Interviewer: The target is a bacterial excisionase family DNA binding protein: MRSAPKPASVTIAELAEQWGCSDKTVRRLISSGQLPAYRVGKRLIRILQEDADSFARRIPSAKVVA

The starting binder is an antibody Fv: VH: QVQLQQSGPRLVRPSQTLSLTCAISGDSVSSTDAAWSWIRQSPSRGLEWLGRTYYLPRWLNDYAVSVKSRITVNPDTSRNQFTLQLNSVTPEDTALYYCARQNFDDDSLSHAFDYWGQGTLVTVSS VL: QSALTQPASVSGSPGQSITISCTGTSSDIRYYNYLSWYQQHPDKAPKVLLYEASKRPSGVSSRFSGSKSGNTASLTISGLQAEDQADYHCSSRASPTDTVFGGGTKLTVL

Co-folded model of the target and the binder:
Amino acid sequence: MRSAPKPASVTIAELAEQWGCSDKTVRRLISSGQLPAYRVGKRLIRILQEDADSFARRIPSAKVVA
Amino acid sequence: QVQLQQSGPRLVRPSQTLSLTCAISGDSVSSTDAAWSWIRQSPSRGLEWLGRTYYLPRWLNDYAVSVKSRITVNPDTSRNQFTLQLNSVTPEDTALYYCARQNFDDDSLSHAFDYWGQGTLVTVSS
Amino acid sequence: QSALTQPASVSGSPGQSITISCTGTSSDIRYYNYLSWYQQHPDKAPKVLLYEASKRPSGVSSRFSGSKSGNTASLTISGLQAEDQADYHCSSRASPTDTVFGGGTKLTVL
Repeated sequence: MRSAPKPASVTIAELAEQWGCSDKTVRRLISSGQLPAYRVGKRLIRILQEDADSFARRIPSAKVVA
Repeated sequence: QVQLQQSGPRLVRPSQTLSLTCAISGDSVSSTDAAWSWIRQSPSRGLEWLGRTYYLPRWLNDYAVSVKSRITVNPDTSRNQFTLQLNSVTPEDTALYYCARQNFDDDSLSHAFDYWGQGTLVTVSS
Repeated sequence: QSALTQPASVSGSPGQSITISCTGTSSDIRYYNYLSWYQQHPDKAPKVLLYEASKRPSGVSSRFSGSKSGNTASLTISGLQAEDQADYHCSSRASPTDTVFGGGTKLTVL
């Protein structure tokens, strides 16, 4: 259910679902240095939820603000 | 070969804290390839994931909504173990408690609980 | 907390094939590959049987297979044997965050 708390960290796919965007968008933000991420295991990348929330709070330039 | 060995009391009084320990051999609790979970099982609710601890780049926790206000899962790197504390227990917390490793490695058993402790039946009763 | 639905029980005779379903949401089943199946014999811890919906760990018989279609994952056991009598659990992530298990299915081998 949507009332469950956010996890402390997410994968690229999980964050894309949370934000309603493509995996490619999240990967671009990571590769450009705009969104911190951490390697786990051989190929897994995880993003701290607090870093994702901080990025979203800054209102990406593509969003309209009245 | 990874093995998980549980310990802790089997009888807990209502309103007290349930505390269990899971000792790890064959892997490290600080491994970046895994998360360390507690799962319980009862006839009425089946298997129920409670929470986990894992390292990235600091110790993190995720807890199930149903117990989030009462649960703490902590690593102990010096003893290579992790613990469960569940506060303010009631008879509804009576269950068989398992610790388990959740694999984060893309190359094997991705996201599965691949190693389980032997189980500890905890009864909450007056 | 159980967001995954399984039948409470299924039965079959030796040599037959049976299928156990696990139904969730699109996030739980369709879009992600986090679905696992566990076999649990009486008085034993669960043992992983399948991961990523259809992949078998080393040591698991090819009689166990998995698939998914829409919001439903399926575990199929072919050539049913007496030792397959056990409880079977599916697991996936909950949308948006938590790991969840299905309610479990008791398989009886007649």

Where do they meet?

Designer: I use H: and L: for the binder's heavy and light chains, each numbered sequentially; unprefixed residues are the target's. The heavy chain covers strand residues S9, Y38, V40, L44, R46 and L48, and reaches a basic loop bearing K42 and R43. The light chain faces a helix carrying A13, E14 and E17, and both touch the N-terminal loop. All structures and binding effects are computed estimates, untested by experiment.

Interviewer: True or false: the H:F104L variant, in CDR-H3, binds less tightly than the starting design.

Designer: False; predicted binding is roughly equal. Phenylalanine rests against V40 and R46, whereas the smaller leucine only grazes V40 and L44. H:D105 gains contact with G41 while H:L56 loses V40, so the changes may offset each other. The start remains the running best.

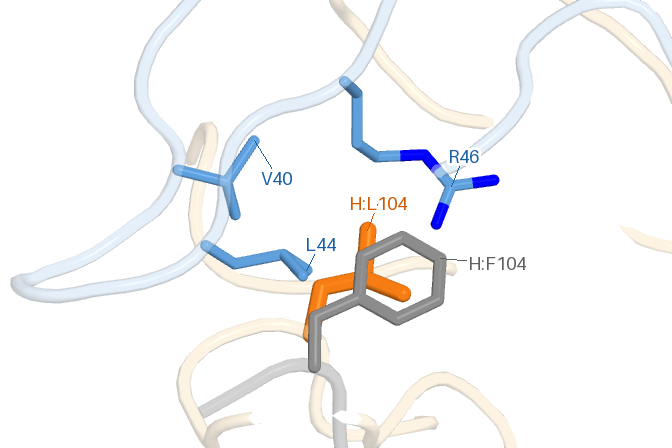
H:F104L near V40, L44 and R46, with the old side chain gray, the new one orange and target residues blue. Here and below, any dashes link polar atoms that lie close in one sampled model; only those that persist from model to model count as bonds in the text.

Interviewer: If H:D33L, H:L109Y and L:T97E were the only differences, would binding remain the same?

Designer: No, it is predicted to increase, and all three carry forward. In CDR-H1, H:L33 settles against V40, which the aspartate only brushes, and leucine suits that nonpolar neighbor. Position H:109 in CDR-H3 has no stable contact either way, while L:E97 in CDR-L3 gives up threonine's contacts with P5, K6 and P7. The leucine is a plausible contributor, but no edit is isolated.

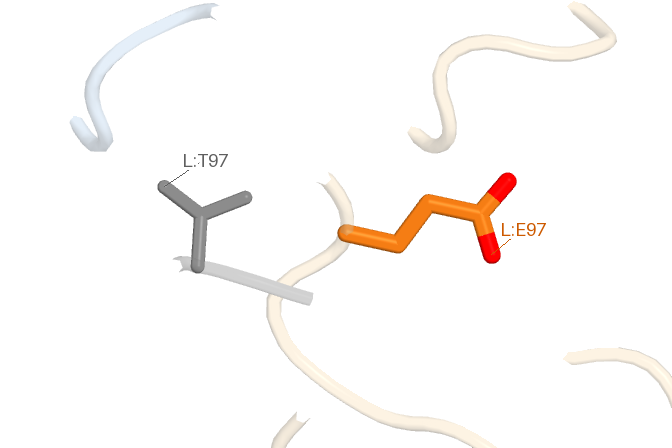
L:T97E, with the old binder laid onto the new pose.

Interviewer: Is this binder improved by L:R30K, in CDR-L1?

Designer: It appears not; modeled binding hardly changes. Both side chains are positive, and neither engages the target consistently. Arginine stays.

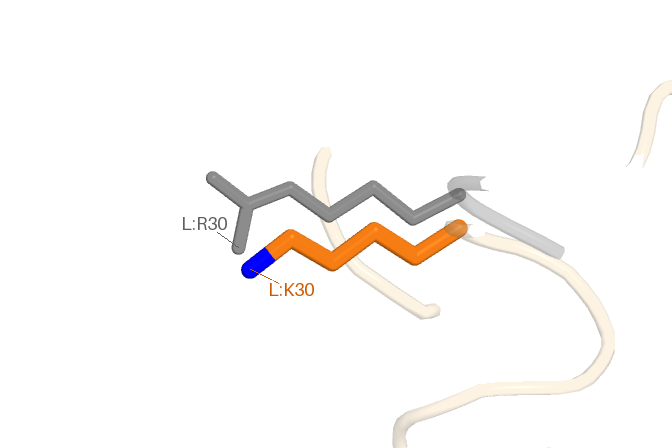
Close-up of L:R30K.

Interviewer: What happens to binding in the L:Y32N variant, in the same loop?

Designer: It likely goes down. Tyrosine lies across A13, E14 and E17, hydrogen bonding to E17 and the A13 backbone. Asparagine is polar too, but apparently too short to hold any of these contacts. L:R93 gains packing against E14 but loses its salt bridge to E17.

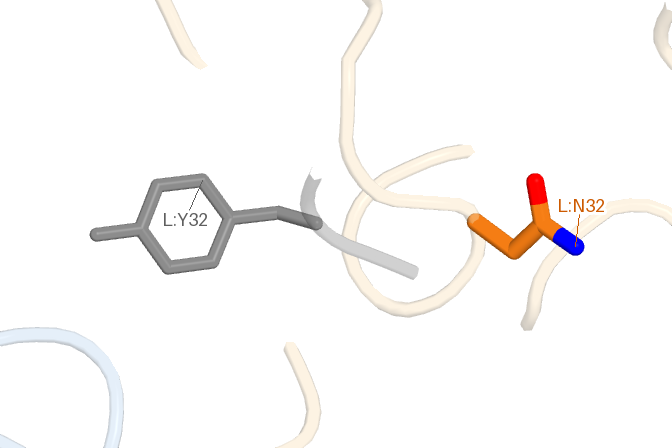
L:Y32N, with the old binder superimposed on the new pose.

Interviewer: True or false: the variant with H:P57G, H:D106L and H:H111S binds less tightly than the running best.

Designer: True, by prediction. In CDR-H2, proline's packing against Y38 and L48 dwindles to glycine's faint touch on Y38. In CDR-H3, H:D106 hydrogen bonds to the R43 and L44 backbones, while leucine keeps just a backbone bond with R43. Serine drops histidine's marginal contacts with L44 and R46, and L:Y32 also loses hold of A13 and E14. The blame cannot be assigned to one edit.

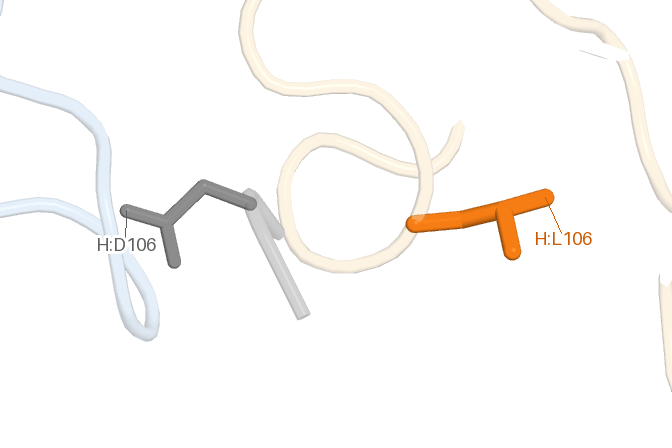
H:D106L, with the old binder overlaid on the new pose.

Interviewer: If L:R93N, in CDR-L3, were the only difference from the running best, would binding remain the same?

Designer: No, it is expected to decrease. Arginine forms salt bridges with E14 and E17; the short, neutral asparagine scarcely reaches E14, and L:Y34 loses its hydrogen bond there. New contacts from H:H111 to L44 and L:S27 to E17 seem insufficient to replace a positive charge beside those acids.

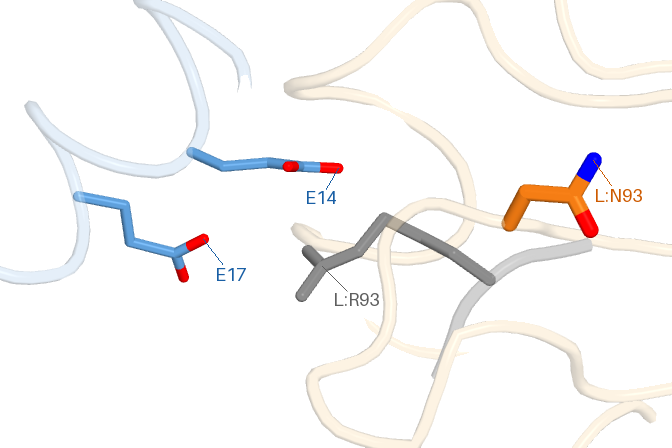
L:R93N with E14 and E17.

Interviewer: Is the binder improved by L:Y34D, in CDR-L1?

Designer: It appears not; predicted binding worsens. Tyrosine leans on E14 and hydrogen bonds to it, whereas aspartate puts a negative charge beside that glutamate. L:Y32 also slips off A13 and E14. L:R30 gains a salt bridge to E17, apparently too little compensation.

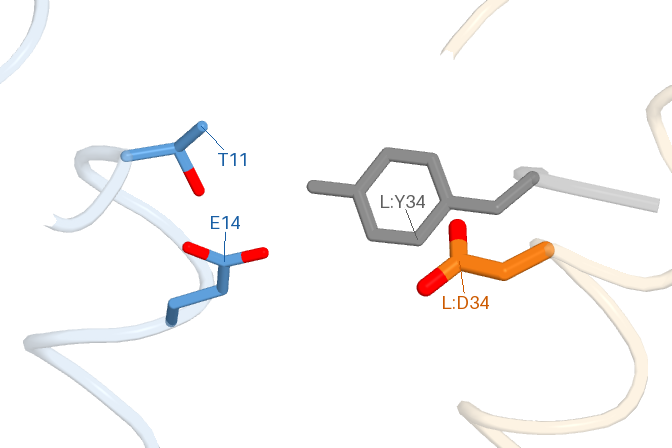
L:Y34D with T11 and E14.

Interviewer: What happens to binding with H:F104L, now that H:D33L, H:L109Y and L:T97E are present?

Designer: It likely goes up, and this variant becomes the running best. Both side chains only skim V40, L44 and R46, so the contacts don't explain the gain. The same edit is neutral in the starting design, so its value seems to depend on the surrounding sequence.

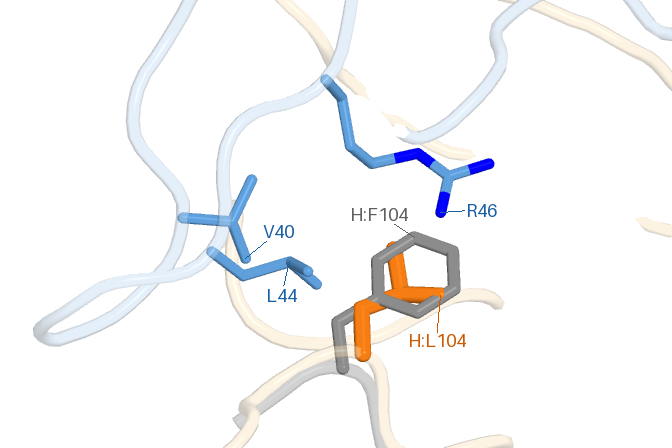
H:F104L with V40, L44 and R46.

Interviewer: True or false: the L:Y34L variant binds less tightly than the running best.

Designer: True, and the predicted loss is large. Leucine cannot supply tyrosine's hydrogen bond to E14, and it loses the packing too. Since it adds no charge, losing the tyrosine's contacts seems costly even without repulsion.

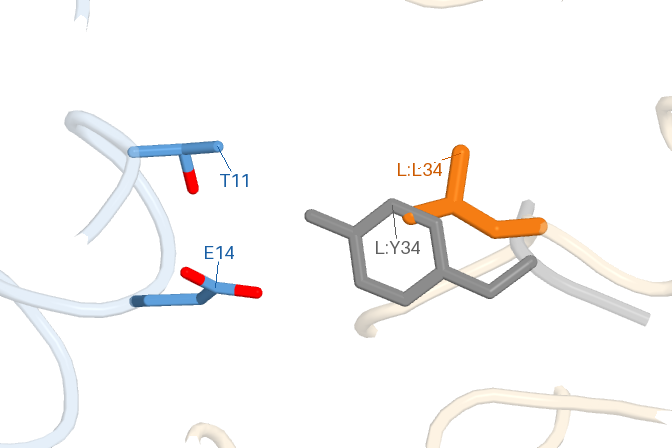
L:Y34L with T11 and E14.

Interviewer: If H:D106L were the only difference, would binding remain the same?

Designer: No, it would decrease, according to the model. Here aspartate nestles against R43 and L44, with a salt bridge to R43 and a hydrogen bond to the L44 backbone. Leucine retains only the L44 packing, suggesting that nonpolar contact alone serves this spot less well.

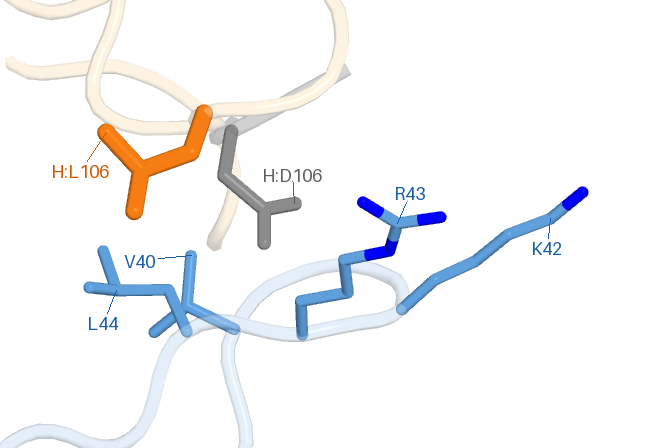
H:D106L with V40, K42, R43 and L44.

Interviewer: Is the binder improved by the neighboring edit, H:D107E?

Designer: It appears not; computed binding is about the same. Aspartate contacts K42, while the longer glutamate lies against R43 and forms a salt bridge with it. Meanwhile H:D106 loses its R43 packing and L44 backbone bond, so this looks like an even trade. The edit is not kept.

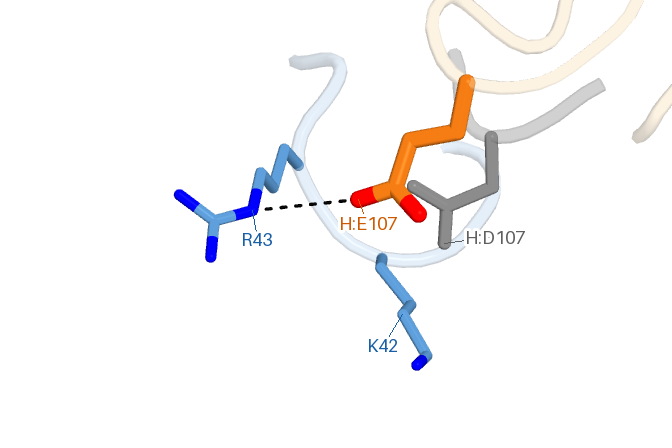
H:D107E with K42 and R43.

Interviewer: What happens to binding in the variant combining H:D105Q, L:Y32P and L:D98F?

Designer: It likely goes down. Proline loses tyrosine's helix packing and hydrogen bond to E17. In CDR-L3, L:F98 removes a negative charge near E14 and meets K6 and P7. Position H:105 remains peripheral, though H:D106 loses its L44 backbone bond and H:D107 leaves K42. Losing the tyrosine is a plausible cause, given L:Y32N, but the effects aren't separated.

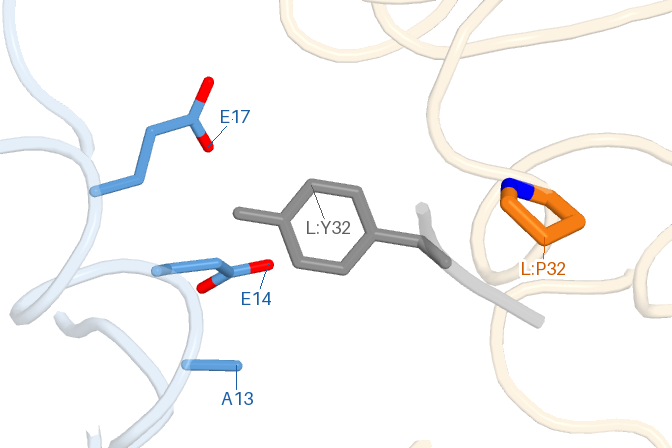
L:Y32P with A13, E14 and E17.

Interviewer: True or false: the H:P57A variant binds less tightly than the running best.

Designer: False; it is predicted to bind more tightly, and the edit carries forward. Alanine keeps proline's contact with Y38, while neighboring H:L56 takes over L48. Perhaps removing the proline ring lets the loop settle, with a methyl group preserving packing that glycine cannot offer.

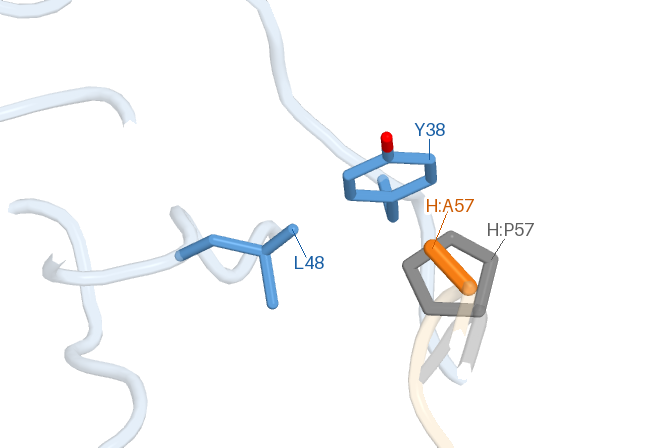
H:P57A with Y38 and L48.

Interviewer: If H:T32M, H:L33Y and L:Y32L were the only differences, would binding remain the same?

Designer: No, predicted binding falls sharply, and the pose shifts. In CDR-H1, methionine presses on V40 where threonine hardly reaches, and H:Y33 extends from V40 to G41 and L44. But L:L32 has no stable hold on the helix, and L:Y34 loses its hydrogen bond to E14. Extra packing apparently fails to cover those losses, though no single edit can be blamed.

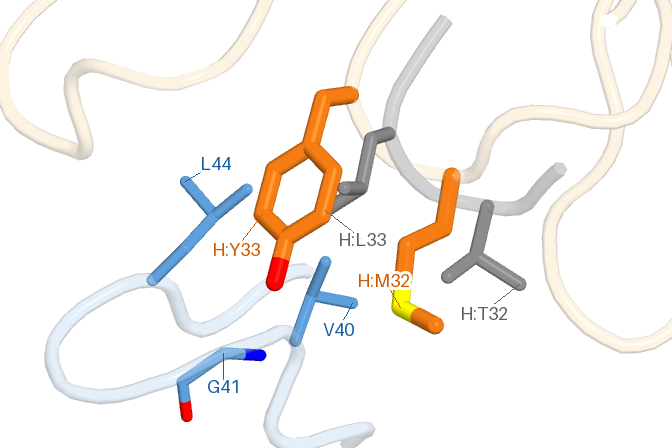
H:L33Y and H:T32M with V40, G41 and L44.

Interviewer: Is the binder improved by H:R58H, H:N61V and L:R93H together?

Designer: It appears not; modeled binding worsens greatly. In CDR-H2, H:R58's salt bridge to E50 becomes a hydrogen bond, while position H:61 still only brushes A8. L:H93 loses the salt bridges to E14 and E17, although L:S95 and L:S27 pick up contacts there. Histidine, shorter and mostly neutral, probably substitutes poorly for arginine, but each edit's share is unknown.

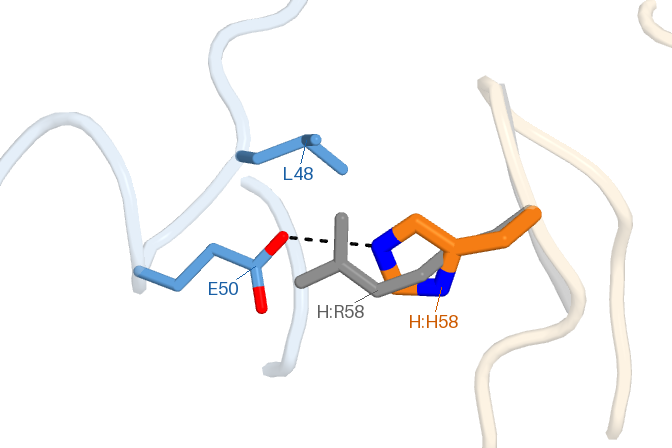
H:R58H with L48 and E50.

Interviewer: What happens to binding in the H:N61I variant?

Designer: It likely stays put. Polar asparagine and nonpolar isoleucine both make only glancing contact with A8. H:R52 no longer sits near the similarly charged R46, but with no evident benefit. The running best is unchanged.

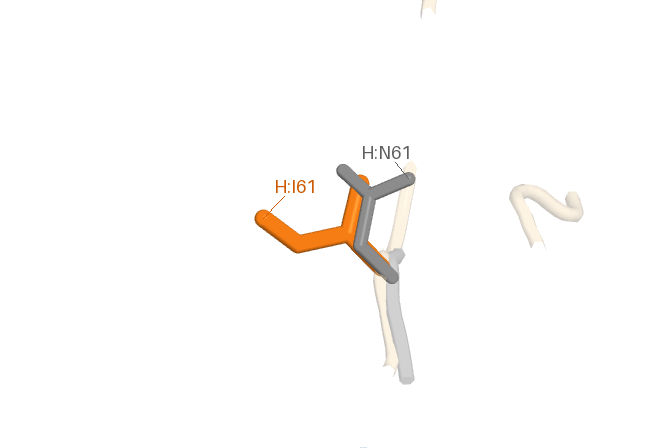
Close-up of H:N61I.

Interviewer: True or false: the H:D106Y variant binds less tightly than the running best.

Designer: True, as modeled. In this comparison both residues simply rest against L44, so the contacts leave the drop unexplained. Together with H:D106L, it suggests a preference for a small acidic side chain beside the basic loop.

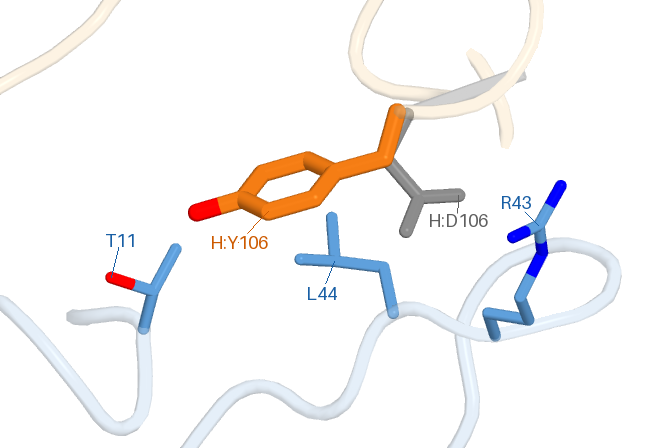
H:D106Y with T11, R43 and L44.

Interviewer: If L:Y34F were the only difference, would binding remain the same?

Designer: No, it is predicted to decrease. Phenylalanine keeps the ring against E14 but lacks the hydroxyl that hydrogen bonds to it. That points to a role for the bond, and the larger loss with leucine suggests the ring contributes too.

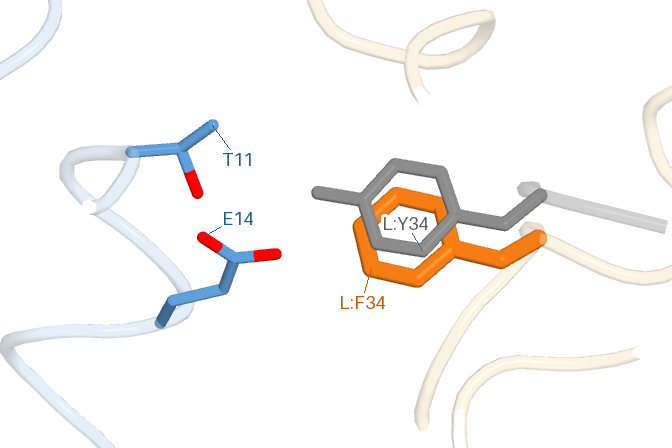
L:Y34F with T11 and E14.

Interviewer: Which design is best overall?

Designer: The one carrying H:D33L, H:P57A, H:F104L, H:L109Y and L:T97E. It is predicted to bind far better than the start, with a confidently modeled interface. Its sequence is: VH: QVQLQQSGPRLVRPSQTLSLTCAISGDSVSSTLAAWSWIRQSPSRGLEWLGRTYYLARWLNDYAVSVKSRITVNPDTSRNQFTLQLNSVTPEDTALYYCARQNLDDDSYSHAFDYWGQGTLVTVSS VL: QSALTQPASVSGSPGQSITISCTGTSSDIRYYNYLSWYQQHPDKAPKVLLYEASKRPSGVSSRFSGSKSGNTASLTISGLQAEDQADYHCSSRASPEDTVFGGGTKLTVL

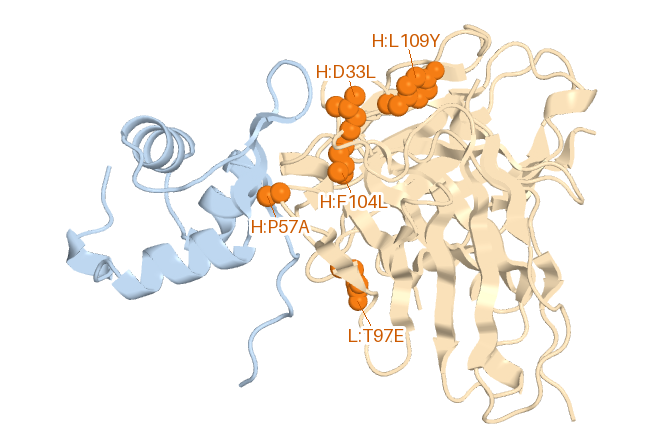
The final complex, with the target pale blue, the binder pale orange and side chains that differ from the start as orange spheres.

Interviewer: What does this target want from a binder?

Designer: At the acidic helix, the predictions favor aromatic hydrogen bond donors and a long positive side chain: L:Y32 on A13, E14 and E17, L:Y34 on E14, and L:R93 bridging both glutamates. At the basic loop they favor acids, with aspartate at H:106 and either aspartate or glutamate at H:107.

Over the strands they favor modest nonpolar side chains: H:A57 against Y38, alongside H:L56, and leucine at H:104 in the edited background. H:L33 fits V40, though its benefit is not isolated. H:Y54 hydrogen bonding to S9, H:R58 pairing with E50, H:L60 against A8 and L48, and H:D62 bonding to the A8 backbone also support the modeled interface, but none is varied alone.

The predictions argue against replacing those light chain tyrosines or L:R93, putting an acid at L:34, or placing a large hydrophobic residue at H:106. They favor keeping the helix's hydrogen bonds and salt bridges intact while adjusting the packing elsewhere.